# Substitutions in a minibinder against a dienelactone hydrolase family protein

The target is a dienelactone hydrolase family protein from Pseudoalteromonas.

Target sequence: MNYIILSDIHGDTSYLRQFGERLQGRVEYLTPYSRIDLNTKLPSESQYEFFKRVSSLDVYFESALNKLKQSHSPVSVIGFSVGATVAWRLAALDLPTLNQCIGVFGSRIRDYLYIKPVKPTVLLFSNEEHYFSTDVLESNLVKKLQLAMPHDDIKTIADDGILSKTIFSVVKR

Starting binder sequence: MIDVTEEDLEELGLVKVSDDEGIEVFILQKGDVEIVFDFDRNELYANGKKVPVPPEVRTKDQLRDFIRKNLL

Backbone model:
Amino acid sequence: MNYIILSDIHGDTSYLRQFGERLQGRVEYLTPYSRIDLNTKLPSESQYEFFKRVSSLDVYFESALNKLKQSHSPVSVIGFSVGATVAWRLAALDLPTLNQCIGVFGSRIRDYLYIKPVKPTVLLFSNEEHYFSTDVLESNLVKKLQLAMPHDDIKTIADDGILSKTIFSVVKR
Amino acid sequence: MIDVTEEDLEELGLVKVSDDEGIEVFILQKGDVEIVFDFDRNELYANGKKVPVPPEVRTKDQLRDFIRKNLL
Repeated sequence: MNYIILSDIHGDTSYLRQFGERLQGRVEYLTPYSRIDLNTKLPSESQYEFFKRVSSLDVYFESALNKLKQSHSPVSVIGFSVGATVAWRLAALDLPTLNQCIGVFGSRIRDYLYIKPVKPTVLLFSNEEHYFSTDVLESNLVKKLQLAMPHDDIKTIADDGILSKTIFSVVKR
Repeated sequence: MIDVTEEDLEELGLVKVSDDEGIEVFILQKGDVEIVFDFDRNELYANGKKVPVPPEVRTKDQLRDFIRKNLL
């Protein structure tokens, strides 16, 4: 199976690389940023401020969509944080090569509750997403899993812990 | 629209929580009830469900009374 990992706002990180190495197949990594963008980050700027200045959820979504349109083989998308929201939006598109979407701790999914996936989708929610996650409707295509952990546990995804094991348990092979 | 400041919410006992997606919410846990005020959306939640807030509830004191009467 081919995979696309959609990063959080931190971009190309070792924890996502190490997680992706544990997937059986070809793994591509997509971030919100171009190489030119990365050279423009200001020292006083938070990572979220930088994301907003050089990118957006719409820019990231369009980038991921273009990547999927170029695929000629089945691809499963695994998105983290802002990448999870992008994965959620992609799941509503009937893309021929899109096999599955997995969204991990997507807080901005709260802004896209109207999305109706047409591809198999699994959403994992942390403690911080719980307040809205019940408003995300389940269906034969949408499964929700509530995890008792903080949003920042994404940074532990390289470890063989509950989060990574849960993701591997729901990957469609 | 509920016209409260972050200081007002903290004086009501809500604790500010932020994530790396820039979402800021104010949370109060009282027993089995979790109350969340989503500051950016001006929305109130109880135990994961959006609470319809009447338009006459606008001030800090009105919000406090609404929460105590209807949610706690």

All structures and binding effects described here are computed predictions, not experimental measurements.

## Trial 1: E34A and R41F

How do E34A and R41F alter the binder's interaction with the target?

Result: The predicted interaction is diminished. The binder's loop residue Arg41 lies against target Arg110 and forms a salt bridge with target Asp111, which phenylalanine cannot do. Binder Glu34 only grazes the target. Losing the bridge is a plausible cause, but the variant cannot be placed reliably, and neither substitution is tested alone.

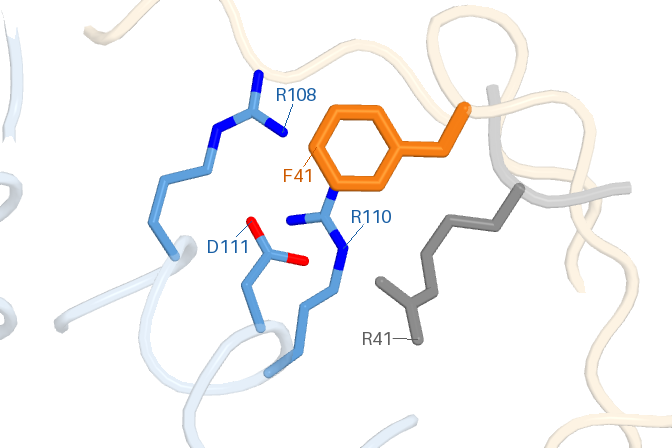
R41F near target Arg108, Arg110 and Asp111, with the old side chain gray, the new one orange and target residues blue. In every panel, a dashed line is a polar contact in that particular model; the text goes by what most predictions agree on, which may be fewer bonds.

## Trial 2: G22T

After G22T, does the binder bind more or less avidly?

Result: Apparently neither; predicted binding looks unchanged. Gly22, in the binder's second strand, hardly reaches the target. Threonine rests against target Tyr48 and Val82 and hydrogen-bonds to Ser107 and Arg108. However, the binder shifts and its Asp19 loses a hydrogen bond to target Ser107, so gains and losses may cancel.

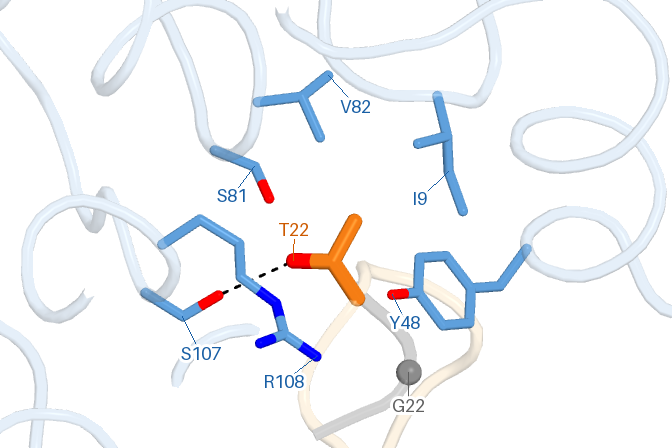
G22T with target Tyr48, Val82, Ser107 and Arg108.

## Trial 3: G22D and V25P

Do G22D and V25P weaken or strengthen the binder's grip?

Result: They weaken the predicted grip. Binder Val25, also in the second strand, normally sits against target Tyr131. Proline lacks the backbone hydrogen used in strand pairing and may disturb the sheet. With no dependable model of this complex, its effect cannot be separated from that of the new charge at position 22.

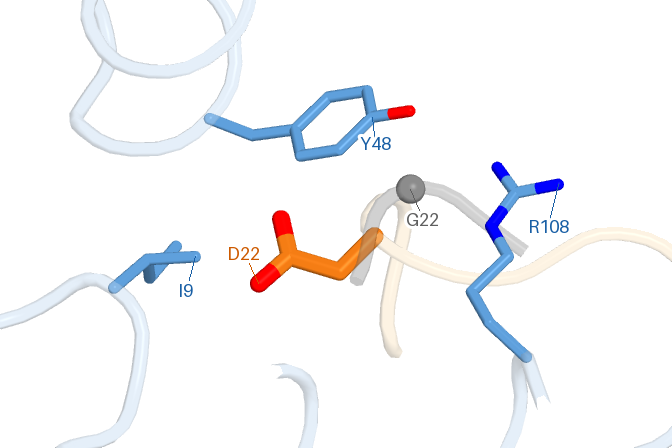
G22D laid onto the earlier design's pose, with target Ile9, Tyr48 and Arg108.

## Trial 4: V25Y

Would the V25Y variant bind less well than the best design so far?

Result: No, it is predicted to bind about as well. Tyrosine keeps the contact with target Tyr131 and adds a hydrogen bond to the backbone of target Glu128. Meanwhile, binder Glu21 and Ile23 each give up a contact with target Arg108, perhaps offsetting the gain.

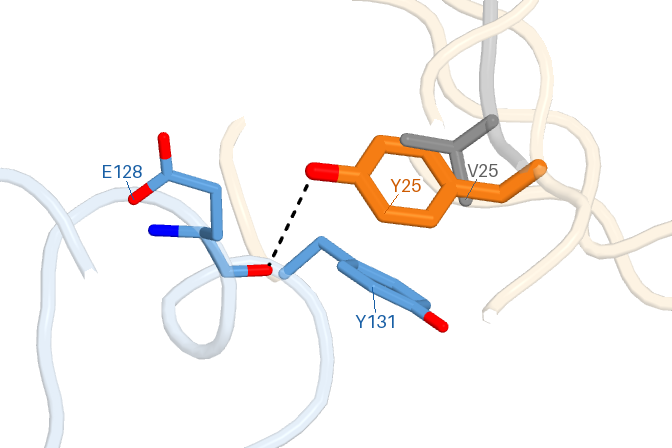
V25Y beside target Glu128 and Tyr131.

## Trial 5: G22E

What does G22E do to the interaction?

Result: It leaves the modelled interaction essentially unaltered. The new glutamate hydrogen-bonds to target Ser81 and the backbone of Val82 and Arg108, all partners of binder Glu21 in the starting design. The binder moves and Glu21 loses its bond to Ser81, suggesting that the two glutamates compete for one site.

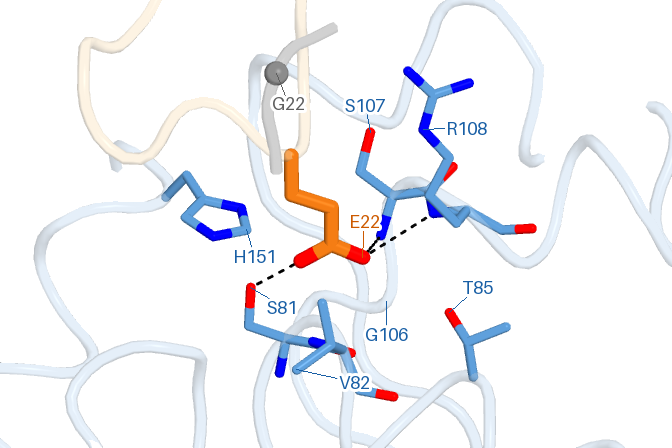
G22E among target Ser81, Val82, Ser107 and Arg108.

## Trial 6: G22R and R41F

With G22R and R41F, is binding more or less avid?

Result: Less avid, the prediction suggests. G22R puts a large positive side chain where glycine sat near target Arg108, while R41F again removes the partner of target Asp111. Either could hurt, but no trustworthy arrangement of the complex emerges to show how.

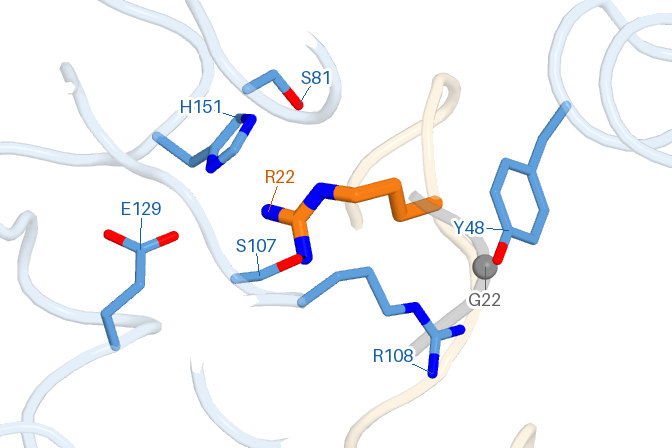
G22R with target Tyr48, Ser107, Arg108 and Glu129.

## Trial 7: V36L

Does V36L loosen or tighten the binder's hold?

Result: Neither; the computed hold is essentially unchanged. Valine and leucine at this position in the binder's third strand both lean on target Tyr131. The extra carbon finds no new partner, and either hydrophobic side chain seems adequate.

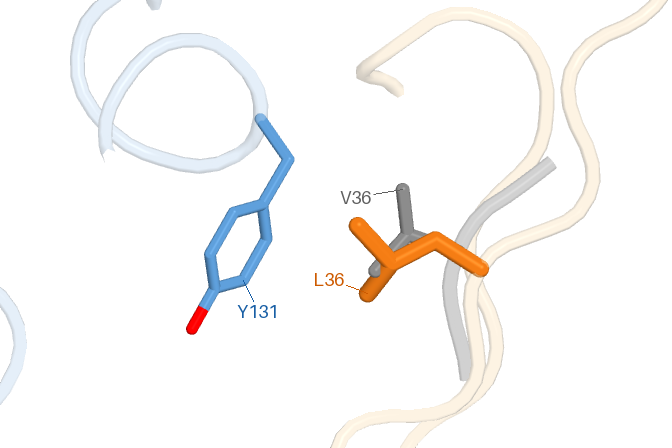
V36L next to target Tyr131.

## Trial 8: K49L

Would K49L make the binder bind less well?

Result: No, it is expected to bind about as well. The binder's loop residue Lys49 only brushes target Tyr131 and Thr134, and leucine makes no lasting contact, so the position appears peripheral. Binder Glu21 loses a backbone hydrogen bond to target Arg108 at no evident cost. The starting sequence remains the best design so far.

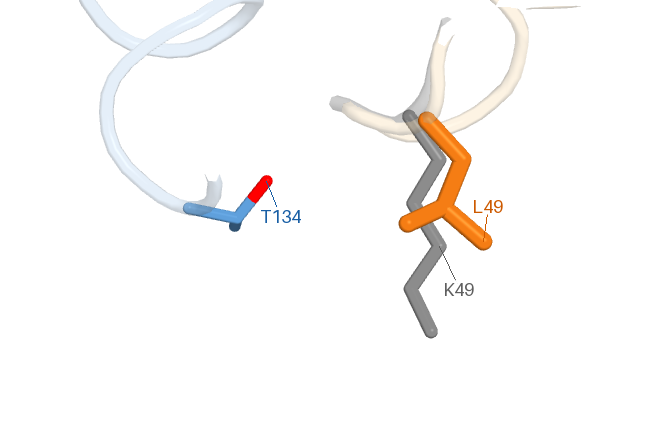
K49L near target Thr134.

## Trial 9: I23V and V25I

How do I23V and V25I change the interaction?

Result: The predicted interaction is enhanced, and both substitutions are carried forward. In the binder's second strand, position 23 still nestles against target Ser107, Arg108 and Arg110, and position 25 against Tyr131. Trimming one branched side chain and extending the other may refine the fit, though the unchanged contacts do not explain the gain or show which substitution supplies it.

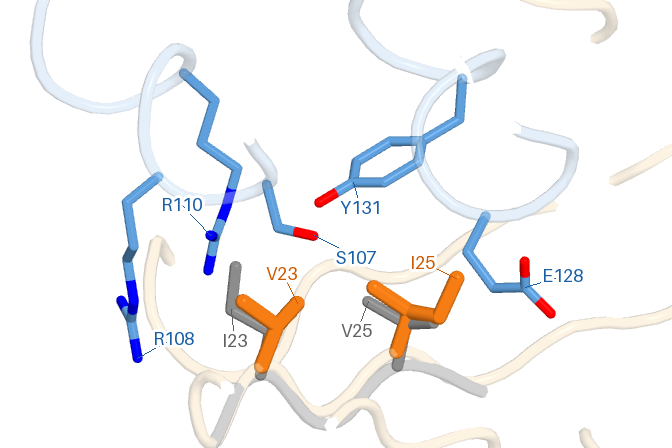
I23V and V25I with target Ser107, Arg108, Arg110 and Tyr131.

## Trial 10: E21R

After E21R, is the target bound more or less avidly?

Result: Less avidly, according to the prediction. The binder's loop residue Glu21 hydrogen-bonds to target Ser81 and Ser107 and to the backbone of Val82, Ser107 and Arg108. Hydroxyls and backbone amides suit a carboxylate, which accepts hydrogen bonds. Arginine, a longer, positive donor, probably cannot use this site, and the variant finds no convincing placement.

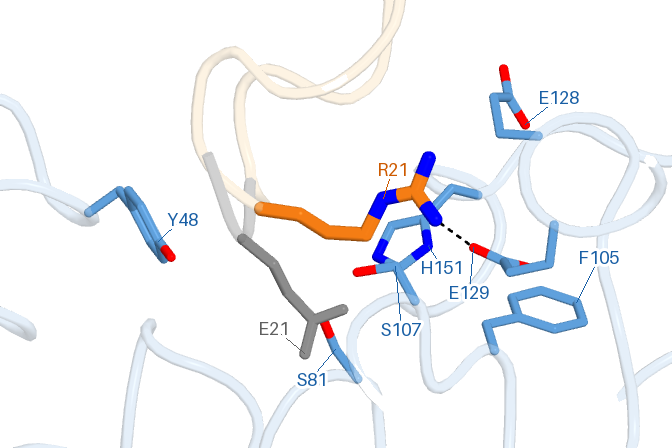
E21R with target Tyr48, Ser81, Ser107 and Glu129.

## Trial 11: D40Q

Does D40Q weaken or strengthen the grip on the target?

Result: It strengthens the modelled grip and is kept. The binder's loop residue Asp40 forms salt bridges with target Arg108 and Arg110, whereas neutral glutamine simply hydrogen-bonds to Arg110. Elsewhere, binder Asp20 trades a hydrogen bond to target His10 for bonds to Ser81 and His151. The benefit may therefore lie in how Asp20 settles, outweighing the lost bridges.

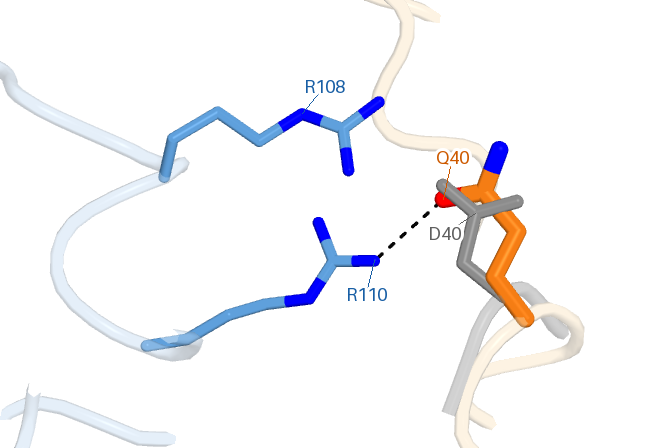
D40Q beside target Arg108 and Arg110.

## Trial 12: G48H

Would the G48H variant bind less well than the best design so far?

Result: No, it is predicted to bind better, so His48 is retained. This binder loop already hydrogen-bonds through its backbone to target Thr134. Histidine preserves that bond and lays a ring against target His130, probably helping by covering surface that glycine cannot reach.

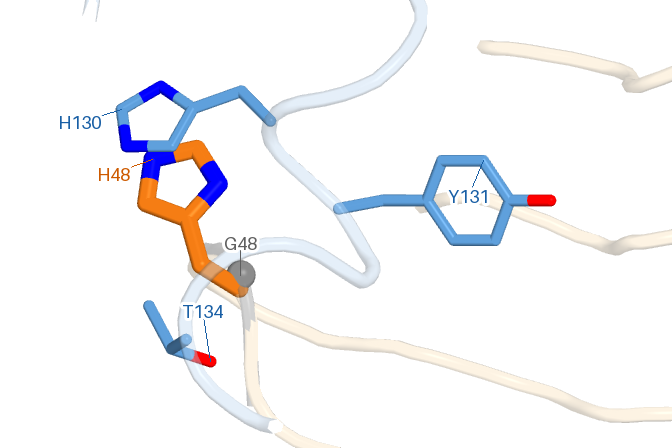
G48H with target His130, Tyr131 and Thr134.

## Trial 13: G22M

How does G22M affect the interaction?

Result: The computed interaction is greatly diminished. Methionine contacts target Ser107, Glu128, Glu129 and His151 instead of glycine's neighbours, Tyr48 and Arg108, and binder Asp19 loses its hydrogen bond to Ser107. Threonine and glutamate are tolerated in the starting design, so size alone is an unlikely explanation. A long side chain without their hydrogen bonds may unsettle the adjoining loop.

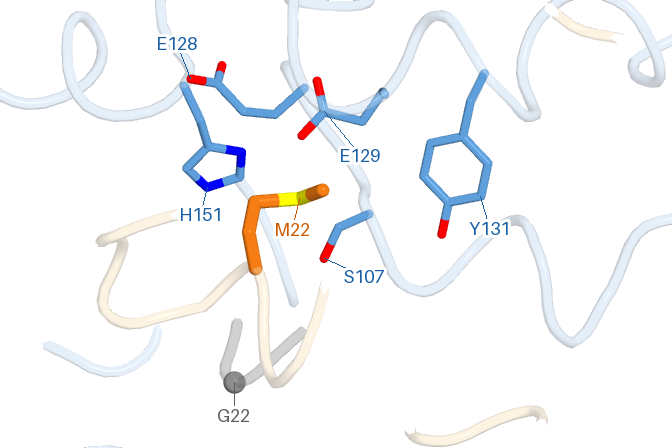
G22M, with the old binder laid onto the new pose, near target Ser107, Glu128, Glu129 and His151.

## Trial 14: D19L and E24I

Do D19L and E24I make binding more or less avid?

Result: More avid, the model suggests, and both join the best design so far. Asp19, in the binder's first strand, hydrogen-bonds to target Ser107 but sits near the like charge of Glu129. Leucine gives up that bond, stays against target His151 and reaches Glu128. Binder Glu21 also gains contact with target Gly106, and binder His48 with target Tyr131. Relief of repulsion is plausible, although position 24, which has no consistent target contact before or after, could contribute indirectly.

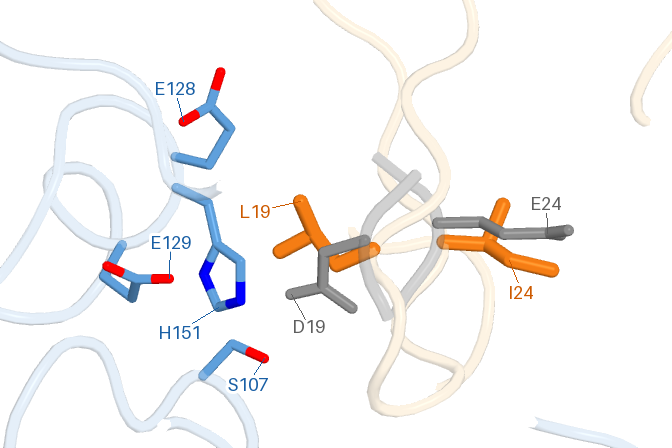
D19L and E24I with target Ser107, Glu128, Glu129 and His151.

## Trial 15: V23H and D38V

Is the grip weaker or stronger with V23H and D38V?

Result: The predicted grip is far weaker. Binder Val23 fits against target Ser107, Arg108 and Arg110, whereas histidine only skims the surface. In the binder's third strand, D38V keeps touching target Tyr131 but removes a hydrogen bond to it and a salt bridge to Arg110. Binder Gln40 also lets go of Arg110, so the damage may centre on that arginine, with either substitution contributing.

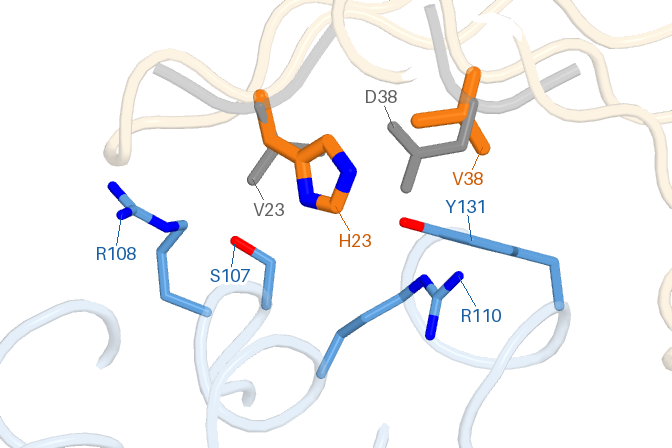
V23H and D38V with target Ser107, Arg108, Arg110 and Tyr131.

## Trial 16: H48I

Would the binder bind less well with H48I?

Result: Yes, it is expected to bind less well. Isoleucine touches target His130, Tyr131 and Thr134 and keeps the backbone bond to Thr134, while binder Tyr45 gains a hydrogen bond to target Asp135. However, it cannot make the hydrogen bond that binder His48 now forms with target His130. That polar contact may matter more than the additions.

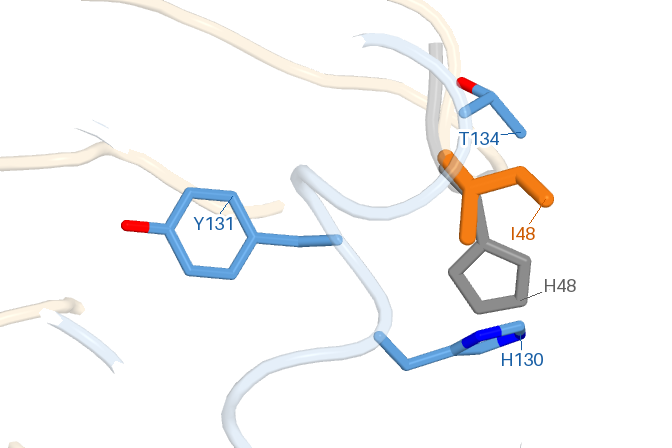
H48I beside target His130, Tyr131 and Thr134.

## Trial 17: E21Q and V23E

What happens to the interaction with E21Q and V23E?

Result: The modelled interaction is sharply diminished. Glutamine resembles glutamate in shape, yet binder Gln21 loses the whole hydrogen-bond network and merely touches target Val82. Binder Glu23 forms salt bridges with target Arg108 and Arg110 without rescuing the variant. Position 21 probably needs its charge, though Glu23 might also pull the loop out of place.

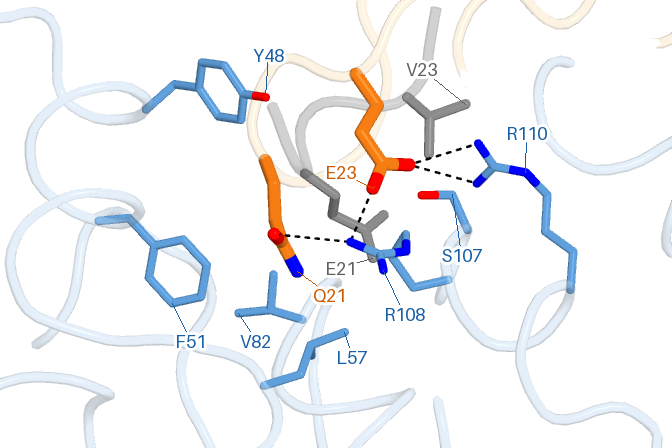
E21Q and V23E with target Val82, Ser107, Arg108 and Arg110.

## Trial 18: D38M

After D38M, does the binder bind more or less avidly?

Result: Far less avidly, by prediction. Methionine can replace neither the salt bridge from binder Asp38 to target Arg110 nor its hydrogen bond to target Tyr131. No reliable bound structure emerges, but this single substitution suggests that the short, charged side chain is an anchor.

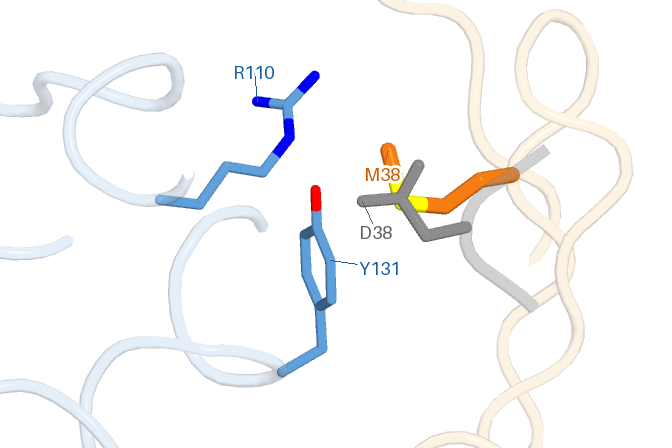
D38M near target Arg110 and Tyr131.

## The best design overall

The best design carries D19L, I23V, E24I, V25I, D40Q and G48H. Its interface is modelled with confidence, and it is predicted to bind far better than the starting design.

Final binder sequence: MIDVTEEDLEELGLVKVSLDEGVIIFILQKGDVEIVFDFQRNELYANHKKVPVPPEVRTKDQLRDFIRKNLL

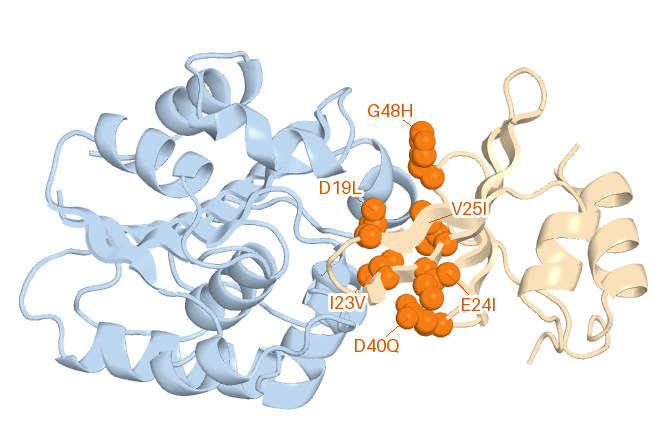
The whole final complex, with the target pale blue, the binder pale orange and side chains that differ from the start as orange spheres.

## What this target wants from a binder

The predictions favor two acidic anchors on the binder: Glu21, among the hydrogen-bond donors of target Ser81, Val82, Ser107 and Arg108, and Asp38, linking target Arg110 and Tyr131. Binder Asp20 adds bonds to target Ser81 and His151, and binder Arg41 pairs with target Asp111. More salt bridges are not always preferred, since glutamine outperforms aspartate at binder position 40.

Around these anchors, the favored binder has hydrophobic Leu19 near target Glu128 and His151, compact Val23 against target Arg108 and Arg110, and Ile25, Val36 and Tyr45 around target Tyr131. At binder position 48, histidine offers both a ring and a hydrogen bond to target His130.

The predictions argue against replacing either anchor or putting methionine at binder position 22, where nothing tried beats glycine. Histidine or glutamate at 23, proline at 25 and phenylalanine at 41 also deserve caution, although they appear only in paired substitutions.